# Substitutions in a nanobody designed against a bacterial DUF1493 family protein

Target, a bacterial DUF1493 family protein: MDIDATVHGLIEKHFWKMDNDTSLSDGDHVVLPEDMNSFLNDYSESLNVYIESFNFRRYFPNTGIWVLPNAILPEYLKTDHHKPEPLTVQMFIESAKAGRWLYD

Starting binder, a nanobody of 113 residues: DVQLQASGGGSVQAGGSLRLSCVASQNIFSTNPVGWYRQVPGSQRERVALIYKDDLYYAGSVEGRFTISRDNAKNSIYLQMNNLKPEDSAVYYCRANADLNYWGQGTQVTVSS

A model of the two together, with the target as the first chain:
């Protein structure tokens, strides 16, 4: 099995063509979190990668889901600010070679 | 802030055609993954077609019938929908990448048998 080709095939299936250094969590190619969940399940199953150490919030931090107008929220509940860490295609390739997520 | 305006929906009989348009307030379609999504009430939005650079991606249910295209001079993308079926009835949305702030207004497509 060609791991690089398989990872890129999954990237195209769930997103679009990307280079190895393209980040899914920041920059111009940020992906939808629900699509990321679908990709992660497919990636783990297709490549037999142990992903229990994958910290989703590290790359896709909650920005706060404010369904109420700001006028009725206390100031300290208004949203914030954790910057996502970069999450690149290369990181998925290297973790698949190792059989487990490497970046915790 | 970028505004997206989807239009071109309407009612058509099965087998018919419609062409959807999406206009952006700024030139964002030349550099971003952009696409069409559709939603039936009570269901999640599904990706129908996407264009990024010169690559085209289609959902299997529409491949061969729908064509996405881009006109960068007009800040627009289009969806040509041919051989429409009742199951294509939905609200159609355009989107530039995953940023939720780029959701366009939906346009209703209704296909009657």
């Amino acid at each position: 099995m060609d791991i690089d080709a398989t990872v890129h095939g999954l990237i195209e299936k769930h997103f679009w063509k990307m280079d190895n250094d393209t980040s899914l969590s920041d920059g111009d190619h940020v992906v939808l979190p629900e699509d990321m969940n679908s990709f992660l399940n497919d990636y783990s199953e297709s490549l037999n990668v142990y992903i229990e150490s994958f910290n989703f919030r590290r790359y896709f931090p909650n920005t706060g889901i404010w369904v109420l107008p700001n006028a009725i929220l206390p100031e300290y509940l208004k949203t914030d600010h954790h910057k996502p860490e970069p999450l690149t295609v290369q990181m998925f390739i290297e973790s698949a070679k190792a059989g487990r997520w490497l970046y915790d | 802030d970028v505004q997206l305006q989807a239009s071109g929906g309407g009612s058509v009989q099965a087998g018919g055609s419609l062409r959807l348009s999406c206009v952006a307030s700024q030139n964002i379609f030349s550099t971003n993954p952009v696409g069409w999504y559709r939603q039936v009430p009570g269901s999640q939005r599904e990706r129908v077609a996407l264009i990024y650079k010169d690559d085209l991606y289609y959902a299997g249910s529409v491949e061969g019938r729908f064509t996405i295209s881009r006109d960068n001079a007009k800040n627009s993308i289009y969806l040509q929908m041919n051989n429409l079926k009742p199951e294509d009835s939905a609200v159609y949305y355009c989107r530039a990448n995953a940023d939720l702030n780029y959701w366009g207004q939906g346009t209703q497509v209704t296909v009657s048998s």

The site comprised two stretches of the target, Glu12 to Lys17 and Gly27 to Asp35, each partly loop and partly helix. Initially, the binder's Pro33, Leu50, Tyr52 and Tyr57 gathered around target Trp16, while its Arg47 hydrogen-bonded to the backbone of target Phe15. Numbering is sequential along each chain, rather than by an antibody scheme.

All structures and all judgements of binding were computed, not measured. Each step modified the best design so far, called the parent.

## Step 1: Asn97→Lys

Binder Asn97, in CDR3, only grazed target Asp28. Lysine was predicted to make the binder less sticky, and the parent was kept. No reliable pose emerged, so the cause was uncertain, although a charged side chain may have been costly to bury here.

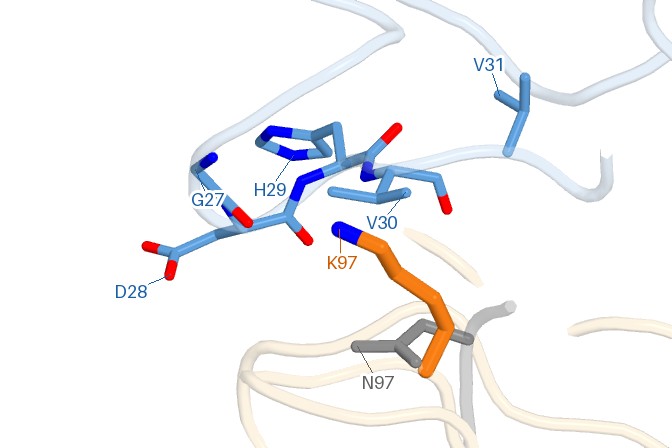
Asn97→Lys laid onto the parent's pose by target Gly27 to Val31, with the old side chain gray, the new one orange and target residues blue. These views use one predicted model apiece and draw its polar contacts as dashes; some don't hold up in repeat predictions, and the text doesn't count them.

## Step 2: Asn97→Gln and Asp99→Arg

Asn97 lay at the edge of target Asp28, and Asp99, also in CDR3, had no lasting contact. Introducing the pair raised predicted affinity, and this design became the parent. Gln97 packed against target Trp16 and hydrogen-bonded to the backbone of Val30, while its own backbone bonded to His29. Arg99 merely brushed target Asp28, and binder Arg95 gained a salt bridge to target Asp35. Glutamine's longer reach may have helped, but this step could not separate the substitutions.

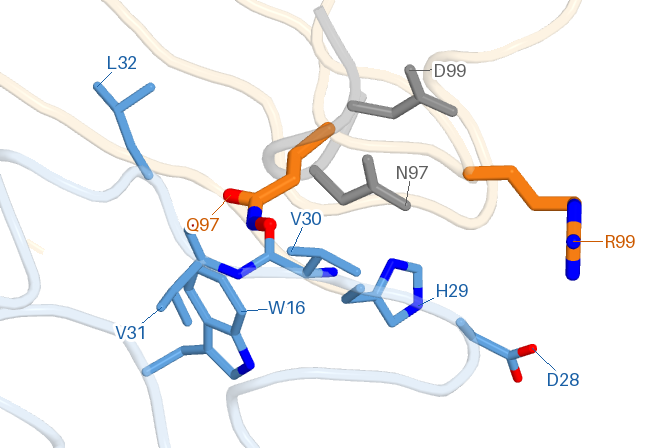
Asn97→Gln and Asp99→Arg with target Trp16 and Asp28 to Leu32.

## Step 3: Pro33→Thr and Asp55→Tyr

Pro33, in CDR1, rested on target Trp16 and His29, and Asp55, in CDR2, formed a salt bridge with target Lys17. The computed ranking placed the variant far below the parent, which was retained. It had no credible pose. Losing either the proline ring or the charge pair could have been responsible.

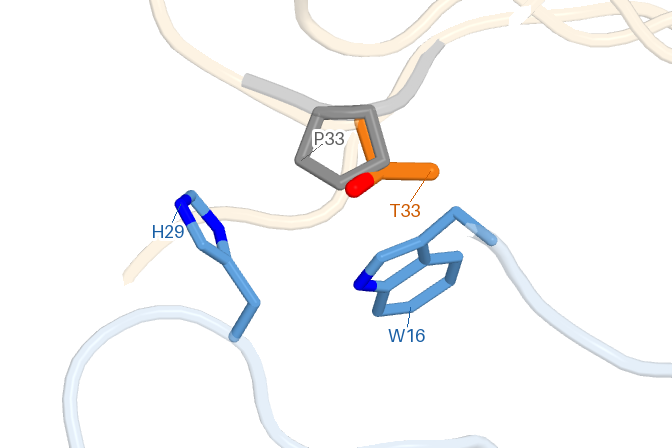
Pro33→Thr laid onto the parent's pose by target Trp16 and His29.

## Step 4: Ala98→Gly

Ala98, in CDR3, lightly touched target Asp28, His29 and Val30. Glycine left the modelled binder about as sticky as before and was not adopted. Gly98 made a backbone-to-backbone hydrogen bond with target Val30, and binder Tyr37 gained a hydrogen bond to target Asp35. The methyl group seemed dispensable in this parent.

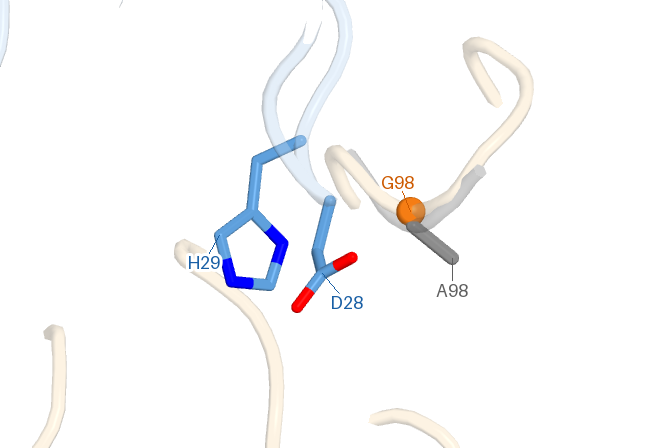
Ala98→Gly beside target Asp28 and His29.

## Step 5: Gln97→Asn

Binder Gln97 bridged target Trp16, His29 and Val30. Restoring asparagine, with Arg99 still present, lowered predicted affinity, so glutamine stayed. Asn97 held no persistent contact, and the binder's Asn32 and Pro33 no longer packed on target His29. Asparagine, one methylene shorter, apparently could not span the gap, which supported a role for Gln97 in the earlier gain.

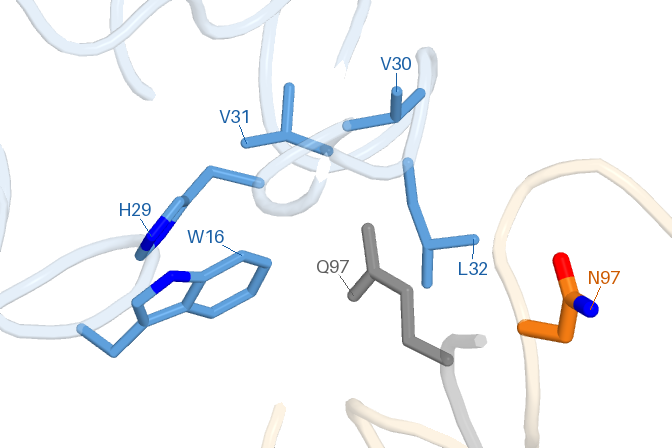
Gln97→Asn with target Trp16 and His29 to Leu32.

## Step 6: Pro33→Leu and Tyr52→Arg

Binder Pro33 and Tyr52, the latter in CDR2, both lay against target Trp16 and His29, and Tyr52 also hydrogen-bonded to His29. The variant ranked far beneath the parent in prediction and was dropped. No dependable complex was modelled. Removing two rings probably disrupted the packing around Trp16, though neither substitution could be blamed individually.

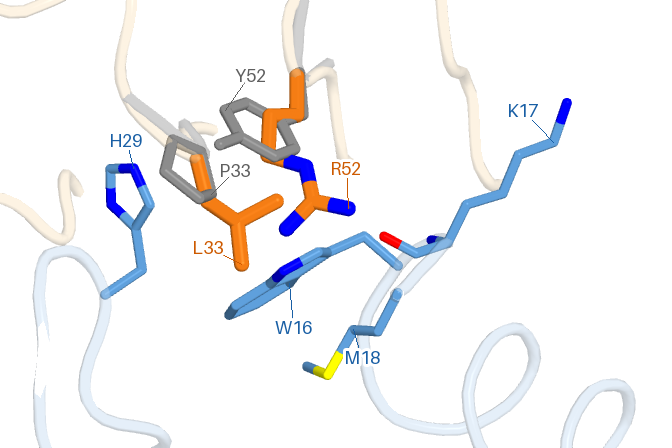
Pro33→Leu and Tyr52→Arg laid onto the parent's pose by target Trp16, Lys17, Met18 and His29.

## Step 7: Pro33→Tyr

Binder Pro33, which contacted target Trp16 and His29, was now changed alone. Tyrosine was expected to make the binder much less sticky, and proline remained. As with the threonine and leucine variants, no convincing pose was found. Proline's compact shape and backbone constraint may both have mattered.

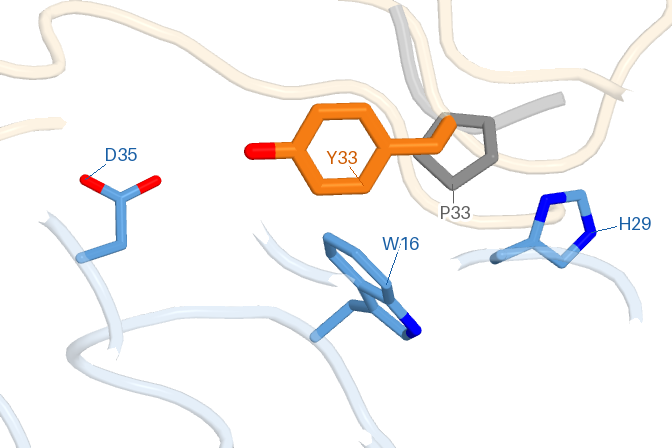
Pro33→Tyr laid onto the parent's pose by target Trp16, His29 and Asp35.

## Step 8: Ala98→Lys

Binder Ala98 skimmed target Asp28 to Val30. Introducing lysine roughly preserved predicted affinity, and the parent stood. Lys98 grazed target Asp28 and His29 without forming a salt bridge. Binder Tyr37 gained contacts with target Leu32 and Asp35, while Arg95 lost its salt bridge, so gains and losses perhaps cancelled.

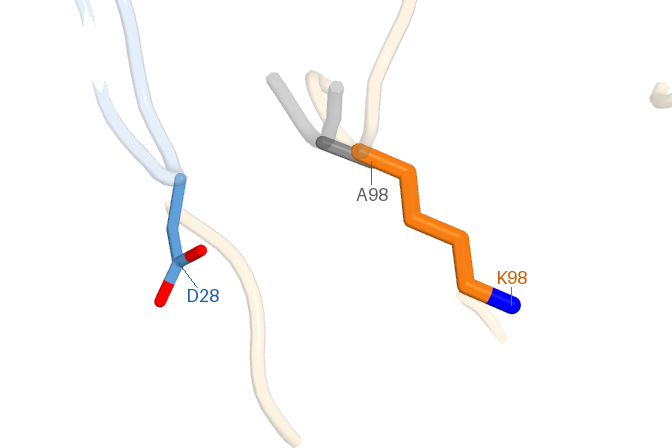
Ala98→Lys beside target Asp28.

## Step 9: Leu50→Trp

Binder Leu50, in CDR2, made only slight contact with target Phe15. Computation placed the tryptophan variant far below the parent, and it was discarded. It lacked a trustworthy pose, possibly because the indole was too bulky for the space beside target Phe15 and Trp16.

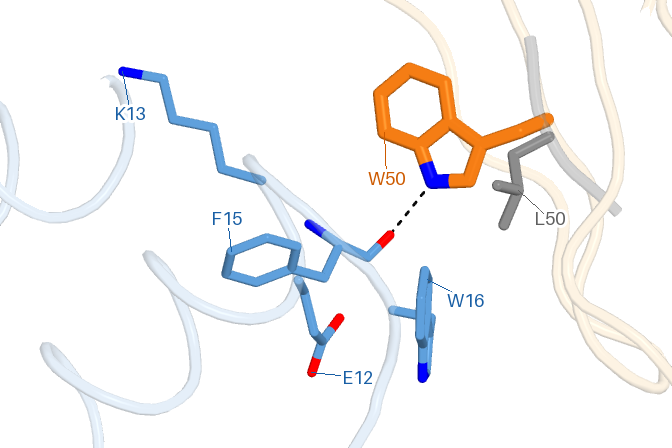
Leu50→Trp with target Glu12, Lys13, Phe15 and Trp16.

## Step 10: Gln97→Phe

Binder Gln97 packed on target Trp16 and hydrogen-bonded to His29 and Val30. Phenylalanine made the modelled binder stickier and was carried forward. Phe97 packed against both Trp16 and Leu32 of the target and kept its backbone bond to His29, while binder Asn101 now bonded to the Val30 backbone. Burying a nonpolar ring between hydrophobic side chains probably outweighed the losses, which included the Arg95 salt bridge.

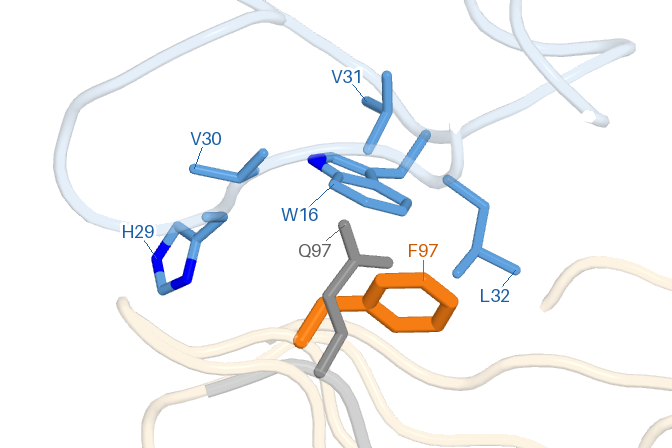
Gln97→Phe with target Trp16 and His29 to Leu32.

## Step 11: Leu50→Ile

In the new parent, binder Leu50 packed against target Trp16. Introducing isoleucine raised predicted affinity, and the variant became the parent. Ile50 itself only brushed target Phe15 and Trp16, so the benefit seemed indirect. The binder's Phe97, Tyr37 and Gln44 gained packing on target Val31, Asp35 and Glu34, respectively, while Arg99 and Asn101 lost contacts. The altered branching may have let the surfaces settle differently.

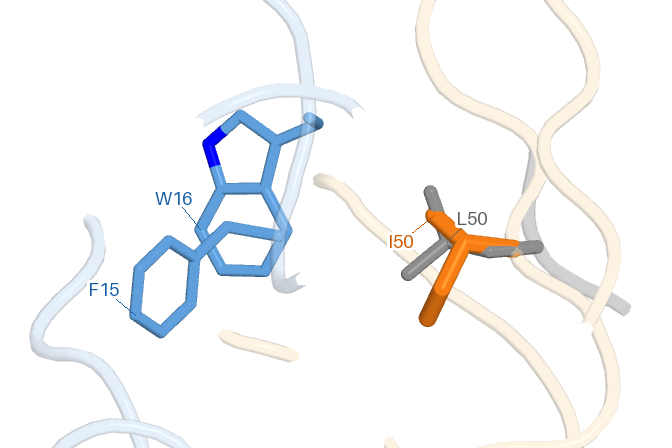
Leu50→Ile beside target Phe15 and Trp16.

## Step 12: Phe97→Trp

Binder Phe97 now contacted target Trp16, His29, Val31 and Leu32. Tryptophan ranked far below the parent in prediction and was not kept. Trp97 still touched Trp16 and His29 but lost Val31, Leu32 and the backbone hydrogen bond, suggesting that the larger ring could not seat properly.

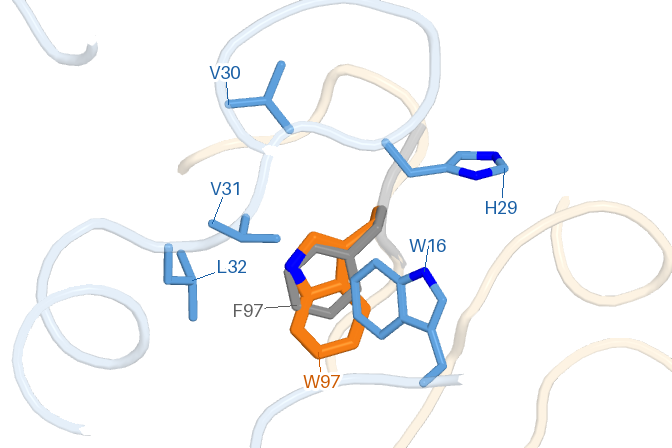
Phe97→Trp with target Trp16 and His29 to Leu32.

## Step 13: Phe97→Tyr

Binder Phe97, nestled among the same target residues, next received a hydroxyl group. The binder was predicted to become much less sticky, so phenylalanine stayed. Tyr97 retained target Trp16, Leu32 and the backbone bond but no longer packed on His29 or Val31. The hydroxyl found no hydrogen-bond partner on the target and may have crowded a snug pocket.

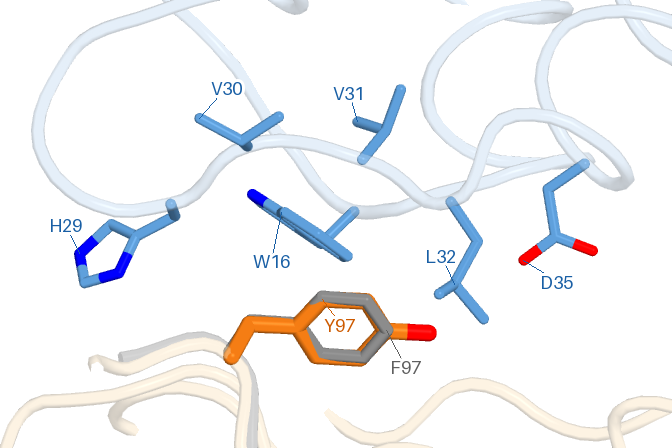
Phe97→Tyr with target Trp16, His29 to Leu32, and Asp35.

## Step 14: Ala98→Gly

In this parent, binder Ala98 grazed only target Asp28. Introducing glycine sharply lowered predicted affinity, and alanine was retained. Gly98 still grazed Asp28, but the binder's Asn32 and Phe97 lost their hydrogen bonds to target His29. Added flexibility, tolerated beside Gln97 in step 4, may have unsettled the loop in a design carrying Phe97 and Ile50.

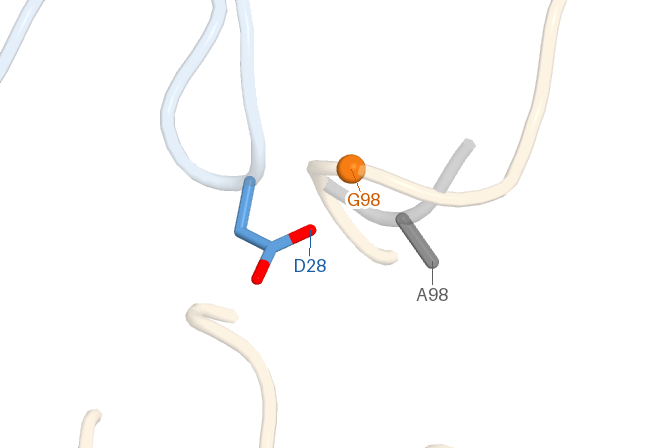
Ala98→Gly beside target Asp28.

## Step 15: Tyr57→Phe

Binder Tyr57, in CDR2, packed on target Glu12 and Trp16 and hydrogen-bonded to the Lys17 backbone. The computed ranking put phenylalanine about level with the parent, which was kept. Phe57 lost the hydrogen bond but packed against all three residues, implying that the ring mattered more than the hydroxyl.

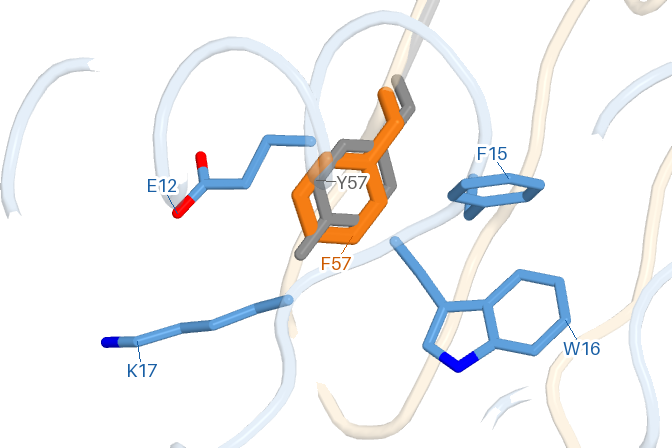
Tyr57→Phe with target Glu12, Phe15, Trp16 and Lys17.

## Step 16: Tyr57→Trp

Binder Tyr57, lying across target Glu12, Trp16 and Lys17, was next enlarged. Tryptophan made the binder far less sticky in prediction and was set aside. No reliable pose remained, perhaps because the fused rings did not fit where a single ring had.

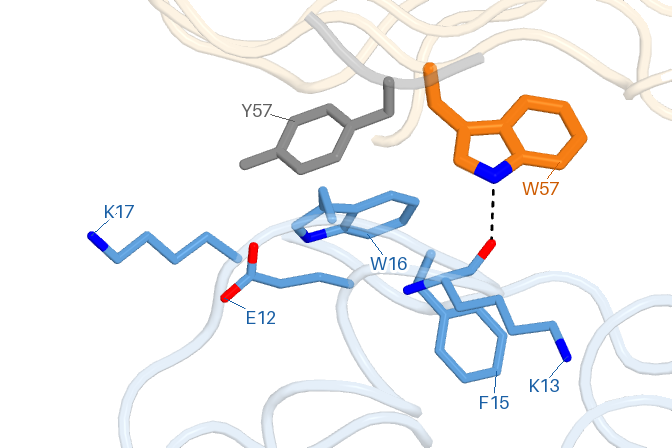
Tyr57→Trp with target Glu12, Lys13 and Phe15 to Lys17.

## Step 17: Tyr57→Ile

The ring of binder Tyr57, with the same contacts, was exchanged for an aliphatic side chain. Introducing isoleucine greatly reduced predicted affinity, and tyrosine stayed. Ile57 reached only target Trp16, suggesting that hydrophobicity could not replace the length and flat face of the ring.

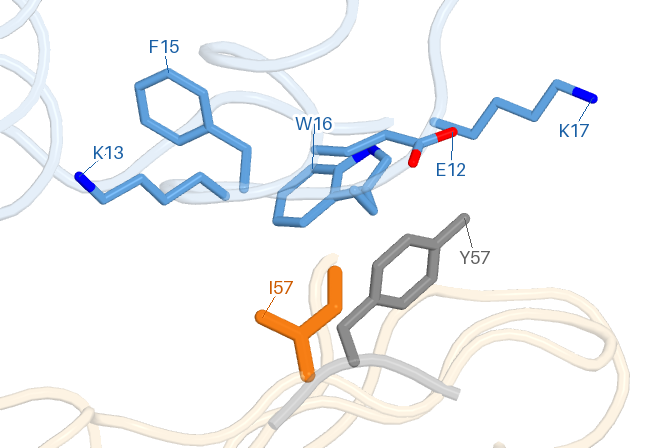
Tyr57→Ile with target Glu12, Lys13 and Phe15 to Lys17.

## The final design and what the predictions favored

The best design was that of step 11: DVQLQASGGGSVQAGGSLRLSCVASQNIFSTNPVGWYRQVPGSQRERVAIIYKDDLYYAGSVEGRFTISRDNAKNSIYLQMNNLKPEDSAVYYCRAFARLNYWGQGTQVTVSS

It carried Leu50→Ile, Asn97→Phe and Asp99→Arg and ranked far above the starting binder in prediction, although its modelled interface was only moderately confident.

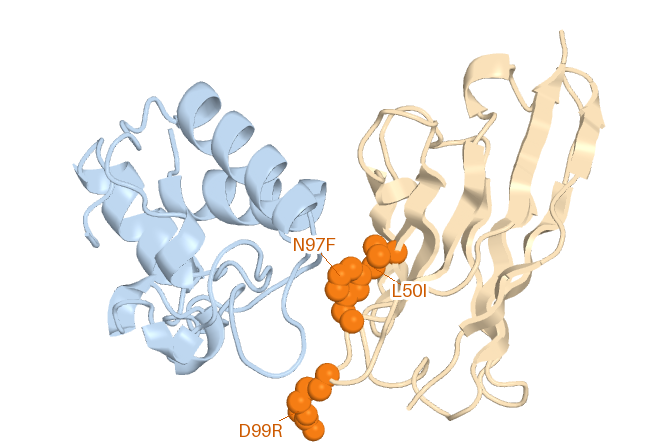
The whole final complex, with the target pale blue, the binder pale orange and side chains that differ from the start as orange spheres.

The predictions favored a binder that enclosed target Trp16 with closely fitting rings: proline at 33, phenylalanine at 97, and tyrosine or phenylalanine at 57, alongside Tyr52, which was never varied alone. Phe97 also tied in target His29, Val31 and Leu32. Isoleucine was preferred at 50, and alanine was the safer choice at 98. Around this core, binder Asn32 bonded to target His29, Arg47 held the backbone of target Glu12, Lys13 and Phe15, and the framework's Tyr37, Gln44 and Trp103 covered target Leu32, Glu34 and Asp35. Arg99 had no firm contact or demonstrated benefit of its own.

The predictions disfavored tryptophan at 50, 57 or 97, lysine, asparagine or tyrosine at 97, isoleucine at 57, every tested variant lacking Pro33, and glycine at 98 in the final background. On this surface, exact fit appeared to count for more than added bulk.